Biochemist: The target is a bacterial toxin of the BrnT family, with this sequence: MQLAWDPKKAAYNLRKHGVSFKEAATVFGDPFTVTFGDPDHSTEENRYLTIGRSENQSMLIVVHADRGEEVRIISARRATPRERRFYEEKEQT

The starting binder is an antibody Fv: VH: EVQLLESGGGLVQPGGSLRLSCAASGFTLSSYAMSWVRQAPGKGLEWVSSISNSGDRTYYADSVKGRFTISRDNSKNTLYLQMNSLRAEDTAVYYCARLYFSGGSGSYSLDVWGQGTTVTVSS VL: QAVLTQPASLSASPGASASLTCTLRSGISVEYFPIYWYQQKPGSPPQYLLRYFSDSNKQQGSGVPSRFSGSKDASANAGILLISGLQSEDEADYYCMIWYLGSSVFGGGTKLTVL

This is the structural model for those sequences.
């Protein structure tokens, strides 16, 4: 179980979305995350979208690739209102 | 007084089945996610399973996936653990615990624990 | 490889301090995870003590004395439970825990002996 990312992608993501990969990593500590497969990008590696709450209480969408015990963060952004409502229905708050 | 009380433990042969119950009192179970945590004799704590407030999300340790099913009946204020295909390594005290979420701090603590019920799997 | 590693035992004198470590496996940075701590006395269920993510993001359990505190040692990749002013009733097993994608992992536990 390893968390990793490309520093150049992290810097780009922070400029584009205002979300650091350090904050995105804390989403994996949310016991109620909802994870979907990403079939449009799952060719040579399994890619996933995870909706969850960060330690700063931001609702984030984290795109990641899982390979064995490695989880690699590819991108992260704030959830849209529709995506947030989906997660909140599953969390029951 | 907030309490959790487990029951349904006992002696069972390998391959057998057992259903644990956890009765909540002093609080409304439907307001909380719940977990099962076990402790083998003389060993440490091992998380087994968690279930969301509504029961629509369930999570399992790899060691029990496909054999154990967590469920809840919020109208009876009761949590359950159905254990099938039991193995000797499932021998433990089983605790139910309340999963407290604090939105302000982001805390997901196991803040209230039951007394535990003992499951012994032996041939 | 164990995800969380704790020393099996630790001894300290009454009135002293004890520092209990919870080391995360290589590739899992302590920086990204809150560390939860639980106390278990013989014959009793565990009790929640506290969680520590950072000095600005931490929580004390209900009724837990302030002499229990959390911290992290980033260079050691470890969470730390500090118990100051040790009392005889602090003799117990102590477990650390993290959440990961709906799962959780406990450390193996540390038995603290107060002389």
């Amino acid at each position: 179980m390893q968390l990793a990312w490309d520093p150049k992608k992290a810097a780009y993501n922070l400029r584009k979305h205002g979300v650091s990969f350090k904050e995105a990593a804390t989403v994996f500590g949310d016991p109620f995350t909802v994870t979907f497969g990403d079939p449009d990008h799952s060719t040579e590696e399994n890619r996933y979208l995870t909706i969850g709450r960060s330690e700063n209480q931001s609702m984030l969408i984290v795109v990641h690739a899982d390979r064995g015990e490695e989880v690699r963060i590819i991108s992260a952004r704030r959830a849209t209102p529709r995506e947030r409502r989906f997660y909140e229905e599953k969390e029951q708050t | 007084e907030v309490q959790l009380l487990e029951s349904g433990g006992g002696l069972v042969q390998p391959g057998g089945s057992l259903r644990l119950s956890c009765a909540a009192s002093g609080f409304t179970l439907s307001s909380y996610a719940m977990s099962w945590v076990r402790q083998a004799p003389g060993k440490g704590l091992e998380w087994v399973s968690s279930i969301s407030n509504s029961g629509d999300r369930t999570y399992y340790a790899d060691s029990v996936k496909g054999r154990f099913t967590i469920s809840r009946d919020n109208s009876k204020n009761t949590l359950y653990l159905q254990m099938n295909s039991l193995r000797a390594e499932d021998t433990a005290v089983y605790y139910c615990a309340r999963l407290y979420f604090s939105g302000g701090s982001g805390s997901y603590s196991l803040d209230v624990w039951g007394q535990g019920t003992t499951v012994t799997v032996s041939s | 490889q164990a995800v969380l590693t704790q020393p099996a035992s630790l001894s300290a004198s009454p009135g002293a301090s004890a520092s209990l470590t919870c080391t995360l496996r290589s590739g899992i940075s302590v920086e990204y995870f809150p560390i939860y701590w639980y106390q278990q006395k013989p014959g009793s269920p565990p009790q929640y003590l506290l969680r520590y993510f950072s000095d600005s993001n931490k929580q004390q359990g209900s009724g837990v004395p302030s002499r229990f505190s959390g911290s992290k040692d980033a260079s050691a990749n470890a969470g730390i439970l500090l118990i100051s002013g040790l009392q005889s009733e602090d003799e117990a097993d102590y477990y650390c825990m993290i959440w990961y994608l709906g799962s959780s992992v406990f450390g193996g536990g540390t038995k603290l002996t107060v002389l």

Where does it sit?

Structural biologist: On a largely nonpolar patch including target Met1, Phe28, Pro31 and Phe32, bordered by charged and polar residues. All structures and outcomes here are model predictions, and experiments might show different effects. HC and LC mark the binder's heavy and light chains, each numbered sequentially.

Biochemist: The first trial puts asparagine in place of LC Trp99, in CDR-L3. What happens?

Structural biologist: Predicted binding is reduced. The tryptophan rests against target Gly29 and Pro31, a surface that a small amide probably covers poorly. The variant cannot be placed reliably, so its contacts are unknown.

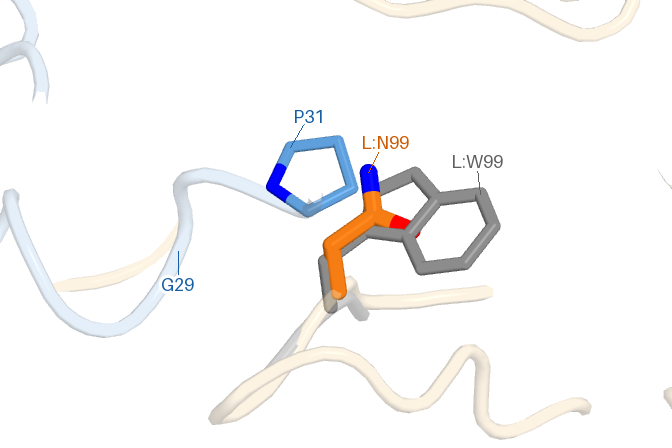
Asparagine in place of LC Trp99 near target Gly29 and Pro31, with the old side chain gray, the new one orange and target residues blue. The close-ups each come from a single predicted structure, whose polar contacts are dashed; only those that persist from model to model count as bonds in the text.

Biochemist: And histidine in place of LC Trp99?

Structural biologist: Predicted binding is essentially unchanged. Histidine holds on to target Pro31 while losing Gly29, suggesting that a ring against the proline is what counts. The starting design remains the incumbent.

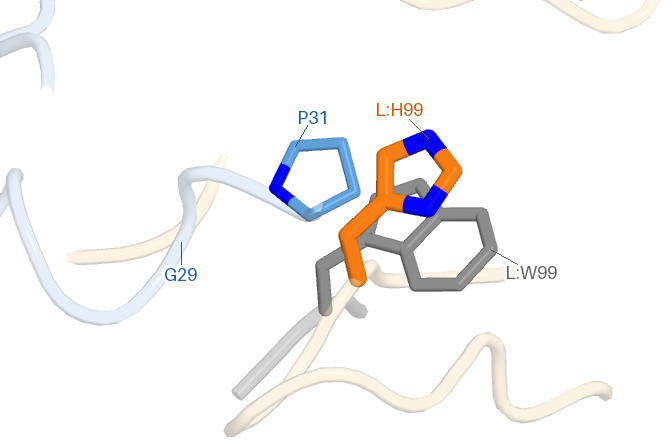
Histidine in place of LC Trp99, with target Gly29 and Pro31.

Biochemist: What about asparagine in place of LC Phe53, in CDR-L2?

Structural biologist: It underperforms in silico. Phenylalanine lies against target Thr26 and Glu55, and even polar residues offer carbon surfaces to a ring. Asparagine presumably covers less, though its position is uncertain.

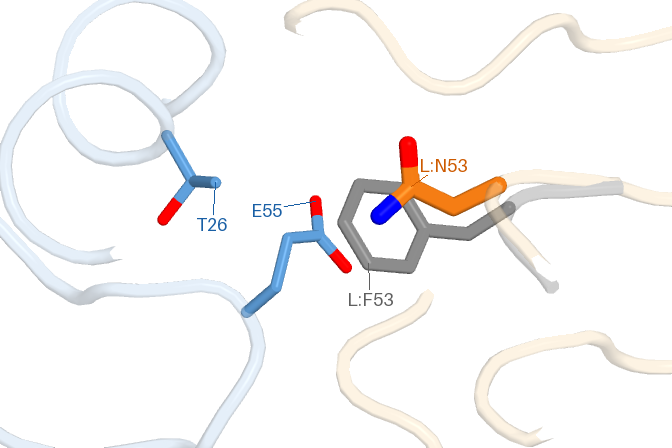
Asparagine in place of LC Phe53, with target Thr26 and Glu55.

Biochemist: Glutamine in place of LC Tyr32, in CDR-L1?

Structural biologist: That variant is less likely to bind, by the model. Tyrosine nestles against target Trp5, Lys22 and Ala25. No dependable arrangement emerges with glutamine, which probably cannot replace that broad, rigid face.

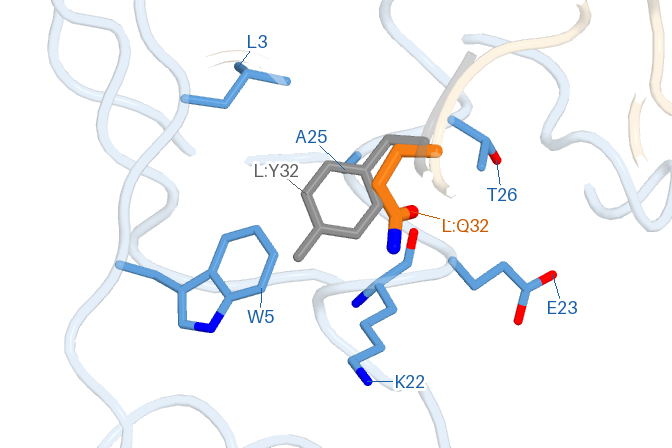
Glutamine in place of LC Tyr32, overlaid on the incumbent's pose near target Trp5, Lys22 and Ala25.

Biochemist: And glutamate in place of LC Tyr32?

Structural biologist: It is computed to be unfavorable too. A carboxylate could in principle pair with target Lys22, but no trustworthy structure supports that. Both replacements remove the ring, the likely common cause, and tyrosine stays.

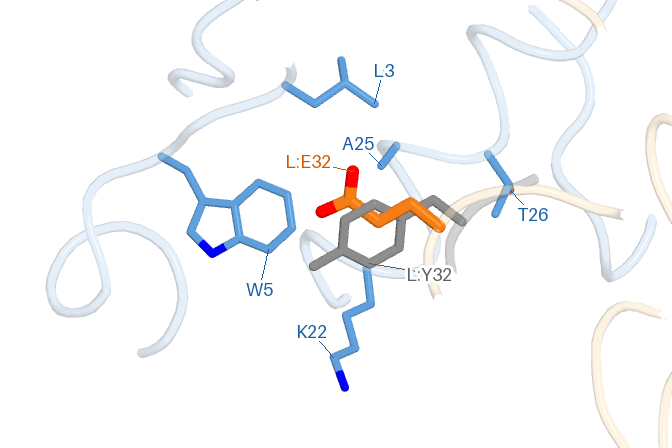
Glutamate in place of LC Tyr32, with target Trp5, Lys22 and Ala25.

Biochemist: What does threonine in place of HC Ser105 do, in CDR-H3?

Structural biologist: It outperforms the start in silico and becomes the incumbent. Serine grazes target Glu55 and Gln57, and threonine only brushes Gln57, so the contacts don't explain the gain.

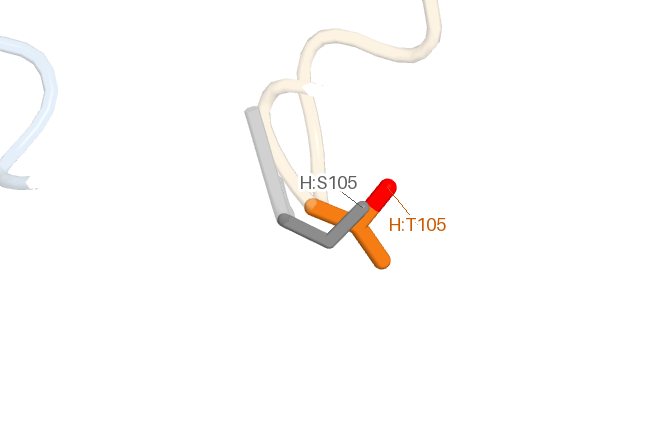
Threonine in place of HC Ser105, with no target residue near enough to draw.

Biochemist: Suppose a trial combines leucine in place of HC Ser31, tyrosine in place of HC Phe101 and tryptophan in place of LC Ile28.

Structural biologist: Predicted binding is about the same, so none is kept. In CDR-H1, leucine loses serine's faint contact with target Gln92. In CDR-H3, tyrosine still lies against target Arg53 and adds a hydrogen bond to Gln57. In CDR-L1, tryptophan meets target Met1 as isoleucine does. Elsewhere, a salt bridge and a hydrogen bond to target Lys90 disappear, along with LC Val3's contact with Met1. Gains and losses may cancel.

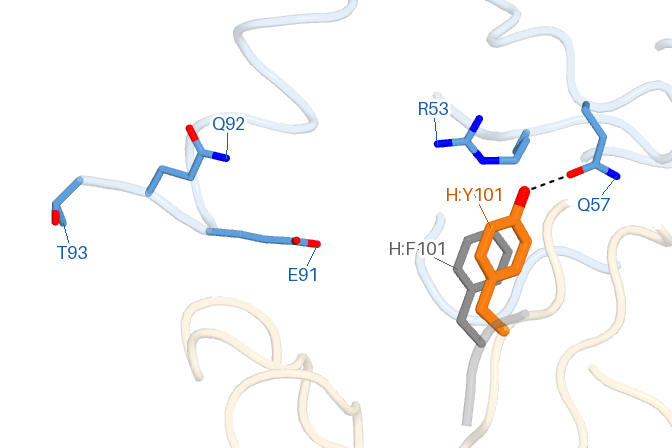
Tyrosine in place of HC Phe101, with target Arg53 and Gln57.

Biochemist: Arginine in place of LC Leu101, in CDR-L3?

Structural biologist: This is predicted to stabilize the complex, and it is carried forward. Arginine preserves leucine's packing and main-chain hydrogen bond with target Phe28, and adds a salt bridge to target Asp66. Its long stem apparently does leucine's job while its charged tip reaches the acid.

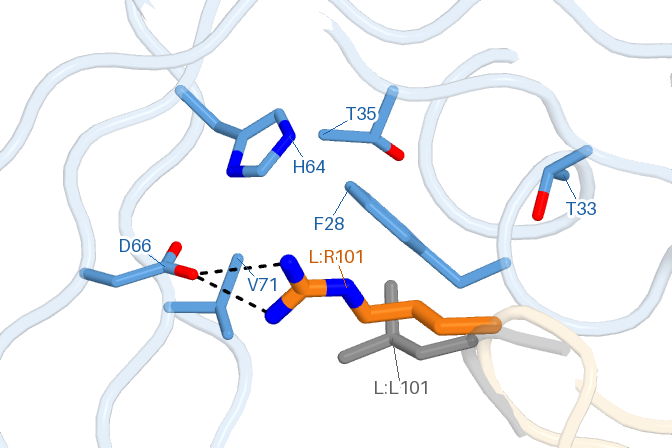
Arginine in place of LC Leu101, with target Phe28, Asp66 and Val71.

Biochemist: How about glycine in place of HC Ser52, glutamate in place of LC Phe53 and glycine in place of LC Arg101, together?

Structural biologist: Predicted binding is greatly reduced, and the incumbent stands. The serine, in CDR-H2, only skims target Lys90, but the phenylalanine covers target Thr26 and Glu55, and the arginine engages Phe28 and Asp66. Glutamate might repel Glu55, and glycine cannot form a salt bridge. With simultaneous mutations and no reliable structure, the blame cannot be apportioned.

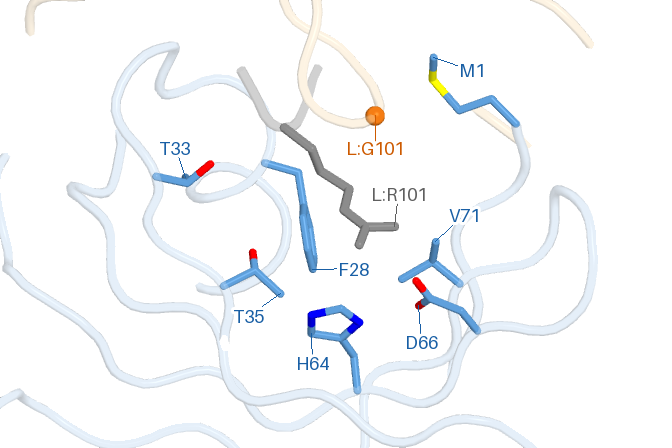
Glycine in place of LC Arg101, overlaid on the incumbent's pose near target Phe28 and Asp66.

Biochemist: Aspartate in place of LC Gly27, in CDR-L1?

Structural biologist: It is computed to be strongly unfavorable. Glycine's backbone hydrogen-bonds to that of target Leu3. The variant's placement is unresolved, but a side chain may disturb this close approach, or its charge may repel nearby target Glu69.

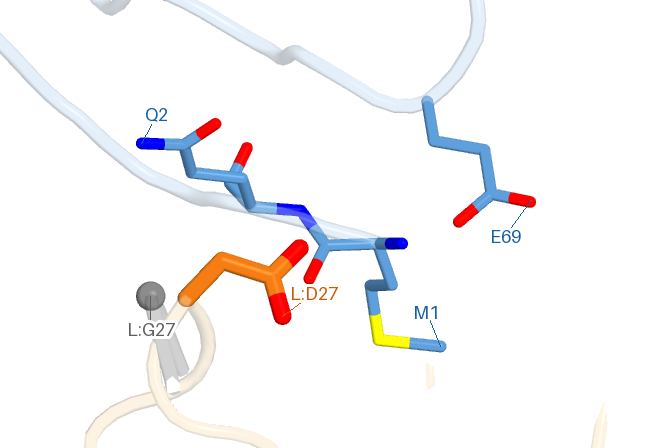
Aspartate in place of LC Gly27, overlaid on the incumbent's pose near target Met1, Gln2 and Glu69.

Biochemist: Leucine in place of HC Tyr108, in CDR-H3?

Structural biologist: The variant is far less likely to bind, by the model. Tyrosine leans on target Pro31 and Phe32, both good partners for an aromatic ring. Leucine yields no convincing pose, suggesting that hydrophobicity alone is insufficient.

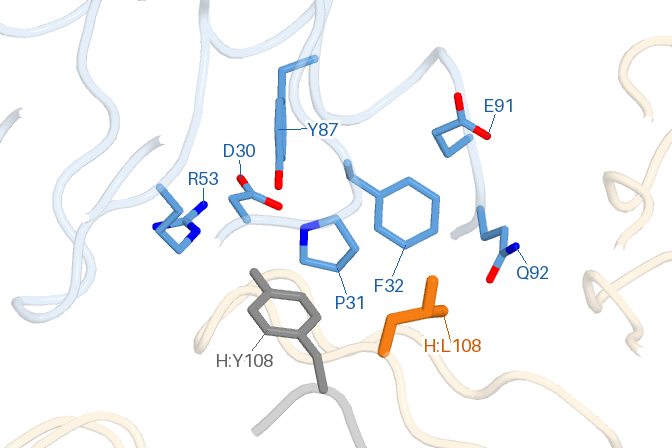
Leucine in place of HC Tyr108, with target Asp30, Pro31 and Phe32.

Biochemist: What comes of lysine in place of LC Tyr100, in CDR-L3?

Structural biologist: It is predicted to destabilize the complex. Tyrosine touches target Met1 and Phe28, whereas lysine keeps only Met1. LC Phe33 and LC Arg101 pick up contacts with Met1, but a charge probably suits this nonpolar spot poorly.

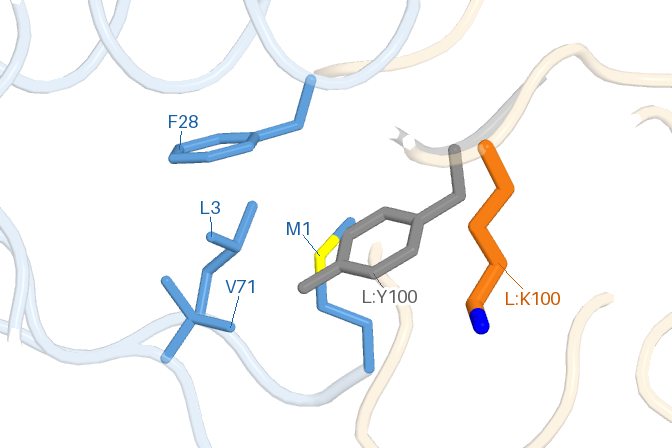
Lysine in place of LC Tyr100, with target Met1 and Phe28.

Biochemist: And lysine in place of HC Gly103, in CDR-H3?

Structural biologist: Predicted binding is improved, making this the incumbent. Glycine hardly reaches target Gln57, while lysine lies along target Glu91, and HC Tyr59 gains a hydrogen bond to the backbone of target Phe32. Opposite charges may help, although no salt bridge is seen.

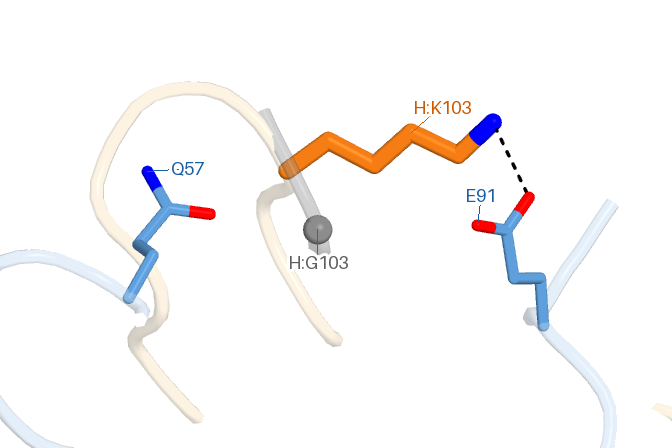
Lysine in place of HC Gly103, with target Gln57 and Glu91.

Biochemist: Leucine in place of HC Phe101?

Structural biologist: It is computed to be roughly neutral, so phenylalanine stays. Leucine trades contact with target Arg53 for Phe32 and Glu91, while HC Ser52 loses touch with Phe32. This looks like an even exchange at a tolerant position.

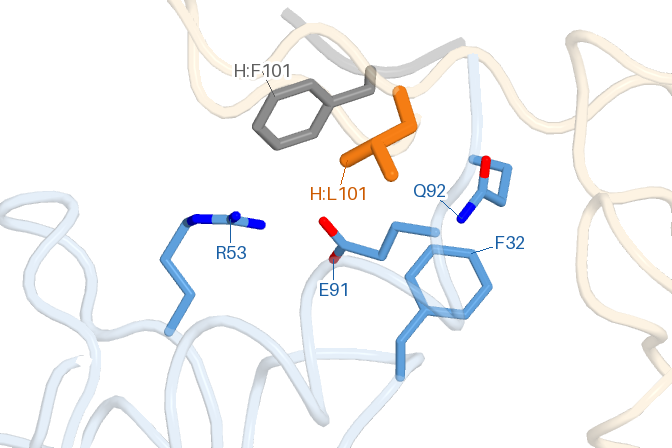
Leucine in place of HC Phe101, with target Phe32, Arg53 and Glu91.

Biochemist: Arginine in place of HC Asn53, in CDR-H2?

Structural biologist: That design is more likely to bind, by the model, and takes over as incumbent. Asparagine makes only glancing contact with target Glu89, Lys90 and Gln92. Arginine rests on target Glu91 and forms a salt bridge with it, so length and positive charge seem to suit this acidic tail. LC Ile28 also gains contact with target Gln2.

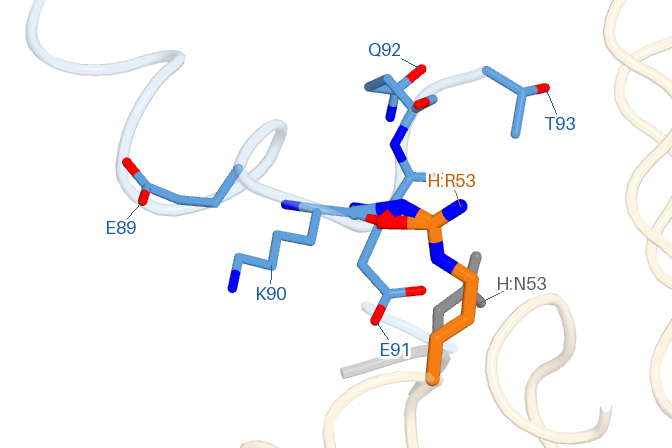
Arginine in place of HC Asn53, with target Glu89, Lys90, Glu91 and Gln92.

Biochemist: What about leucine in place of LC Tyr100?

Structural biologist: Predicted binding is effectively unchanged, and tyrosine is retained. Leucine keeps target Met1 but loses Phe28. LC Arg101 shifts from target Val71 to Met1, and other contacts with the target's N terminus lapse. Since lysine also loses Phe28, its penalty more plausibly comes from charge than from the missing ring.

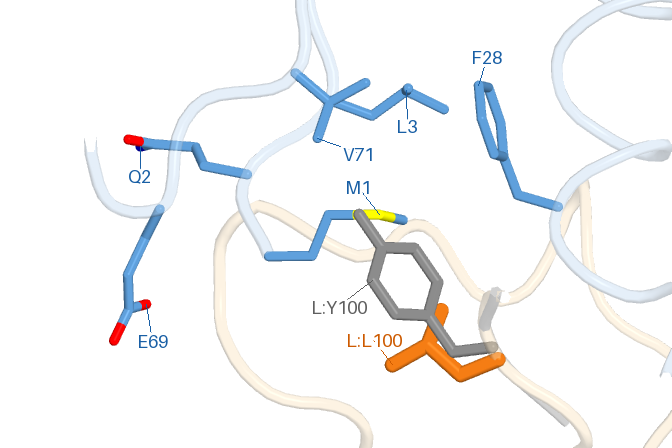
Leucine in place of LC Tyr100, with target Met1, Phe28 and Val71.

Biochemist: Now take glutamate in place of HC Gly104, threonine in place of LC Ile28 and tyrosine in place of LC Trp99.

Structural biologist: The combination outperforms the incumbent in silico and replaces it. In CDR-H3, glutamate retains glycine's backbone hydrogen bond to target Gln57. Threonine keeps target Met1 and exchanges Gln2 for Leu3, while tyrosine covers target Gly29 and Pro31 as tryptophan does. LC Leu24 and LC Phe33 also gain contact with Met1. A closer fit around the target's N terminus may contribute, but no single mutation can be credited.

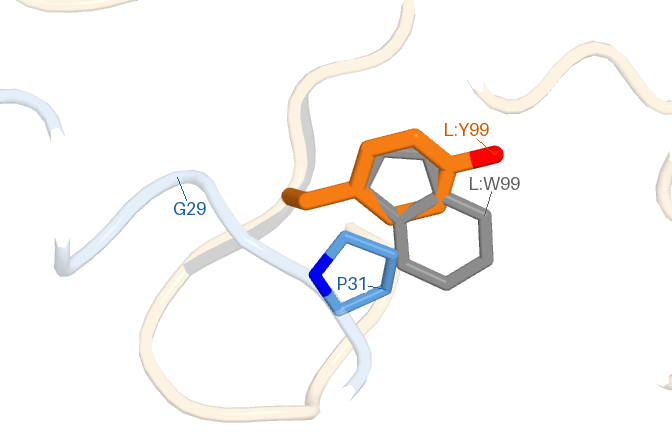
Tyrosine in place of LC Trp99, with target Gly29 and Pro31.

Biochemist: Glutamine in place of HC Gly106, in CDR-H3?

Structural biologist: It performs about equally in silico and is not kept. Glycine scarcely meets target Gln57, whereas glutamine presses against it and target Arg53, hydrogen-bonding to the latter. The binder's HC Arg53 regains a salt bridge to target Glu91. However, HC Phe101 leaves target Arg53 and HC Lys103 loses a backbone hydrogen bond to Gln57, which may offset the additions.

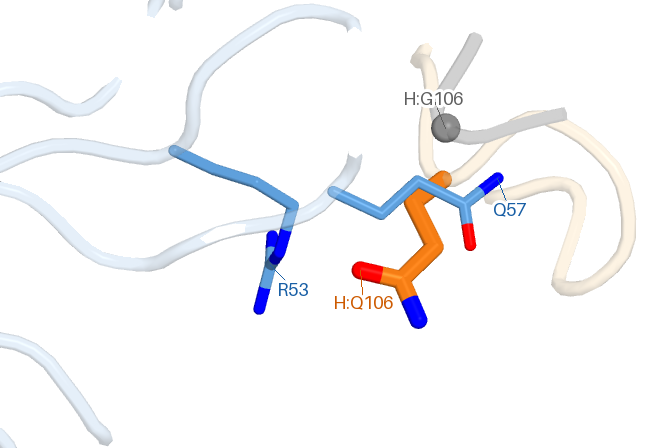
Glutamine in place of HC Gly106, with target Arg53 and Gln57.

Biochemist: Which design is best overall?

Structural biologist: The one carrying HC Arg53, Lys103, Glu104 and Thr105 with LC Thr28, Tyr99 and Arg101. Its predicted binding is greatly improved over the start, and its interface is modelled with confidence. Its sequence is: VH: EVQLLESGGGLVQPGGSLRLSCAASGFTLSSYAMSWVRQAPGKGLEWVSSISRSGDRTYYADSVKGRFTISRDNSKNTLYLQMNSLRAEDTAVYYCARLYFSKETGSYSLDVWGQGTTVTVSS VL: QAVLTQPASLSASPGASASLTCTLRSGTSVEYFPIYWYQQKPGSPPQYLLRYFSDSNKQQGSGVPSRFSGSKDASANAGILLISGLQSEDEADYYCMIYYRGSSVFGGGTKLTVL

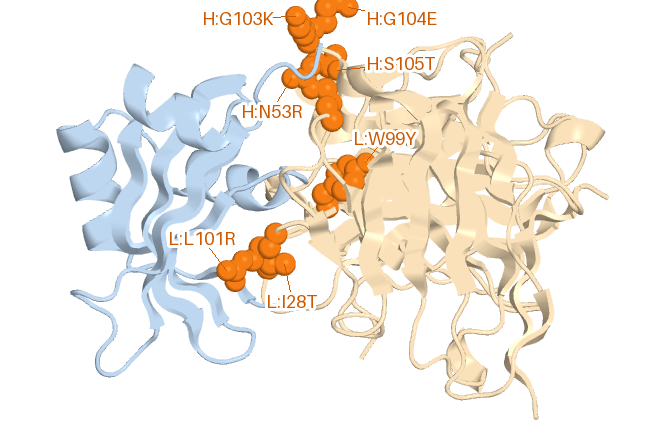
The whole final complex, with the target pale blue, the binder pale orange and side chains that differ from the start as orange spheres.

Biochemist: So what does this target want from a binder?

Structural biologist: The predictions favor aromatic rings at the core: HC Tyr108 on target Pro31 and Phe32, LC Tyr32 on target Trp5, Lys22 and Ala25, and LC Phe53 on target Thr26 and Glu55. LC position 99 accepts several rings against target Pro31, while LC position 100 and HC position 101 take either an aromatic or leucine.

At the rim, they favor long, positive side chains near target acids: LC Arg101 by Asp66, and HC Arg53 and HC Lys103 toward the acidic tail. Those last partners can shift, since in the best design HC Arg53 pairs with target Glu89 and HC Lys103 bonds through its backbone to target Gln57.

They also favor keeping LC Gly27, where the two backbones meet. The changes to avoid are aspartate there, lysine at LC position 100, leucine at HC position 108, and amides or acids in place of the core rings.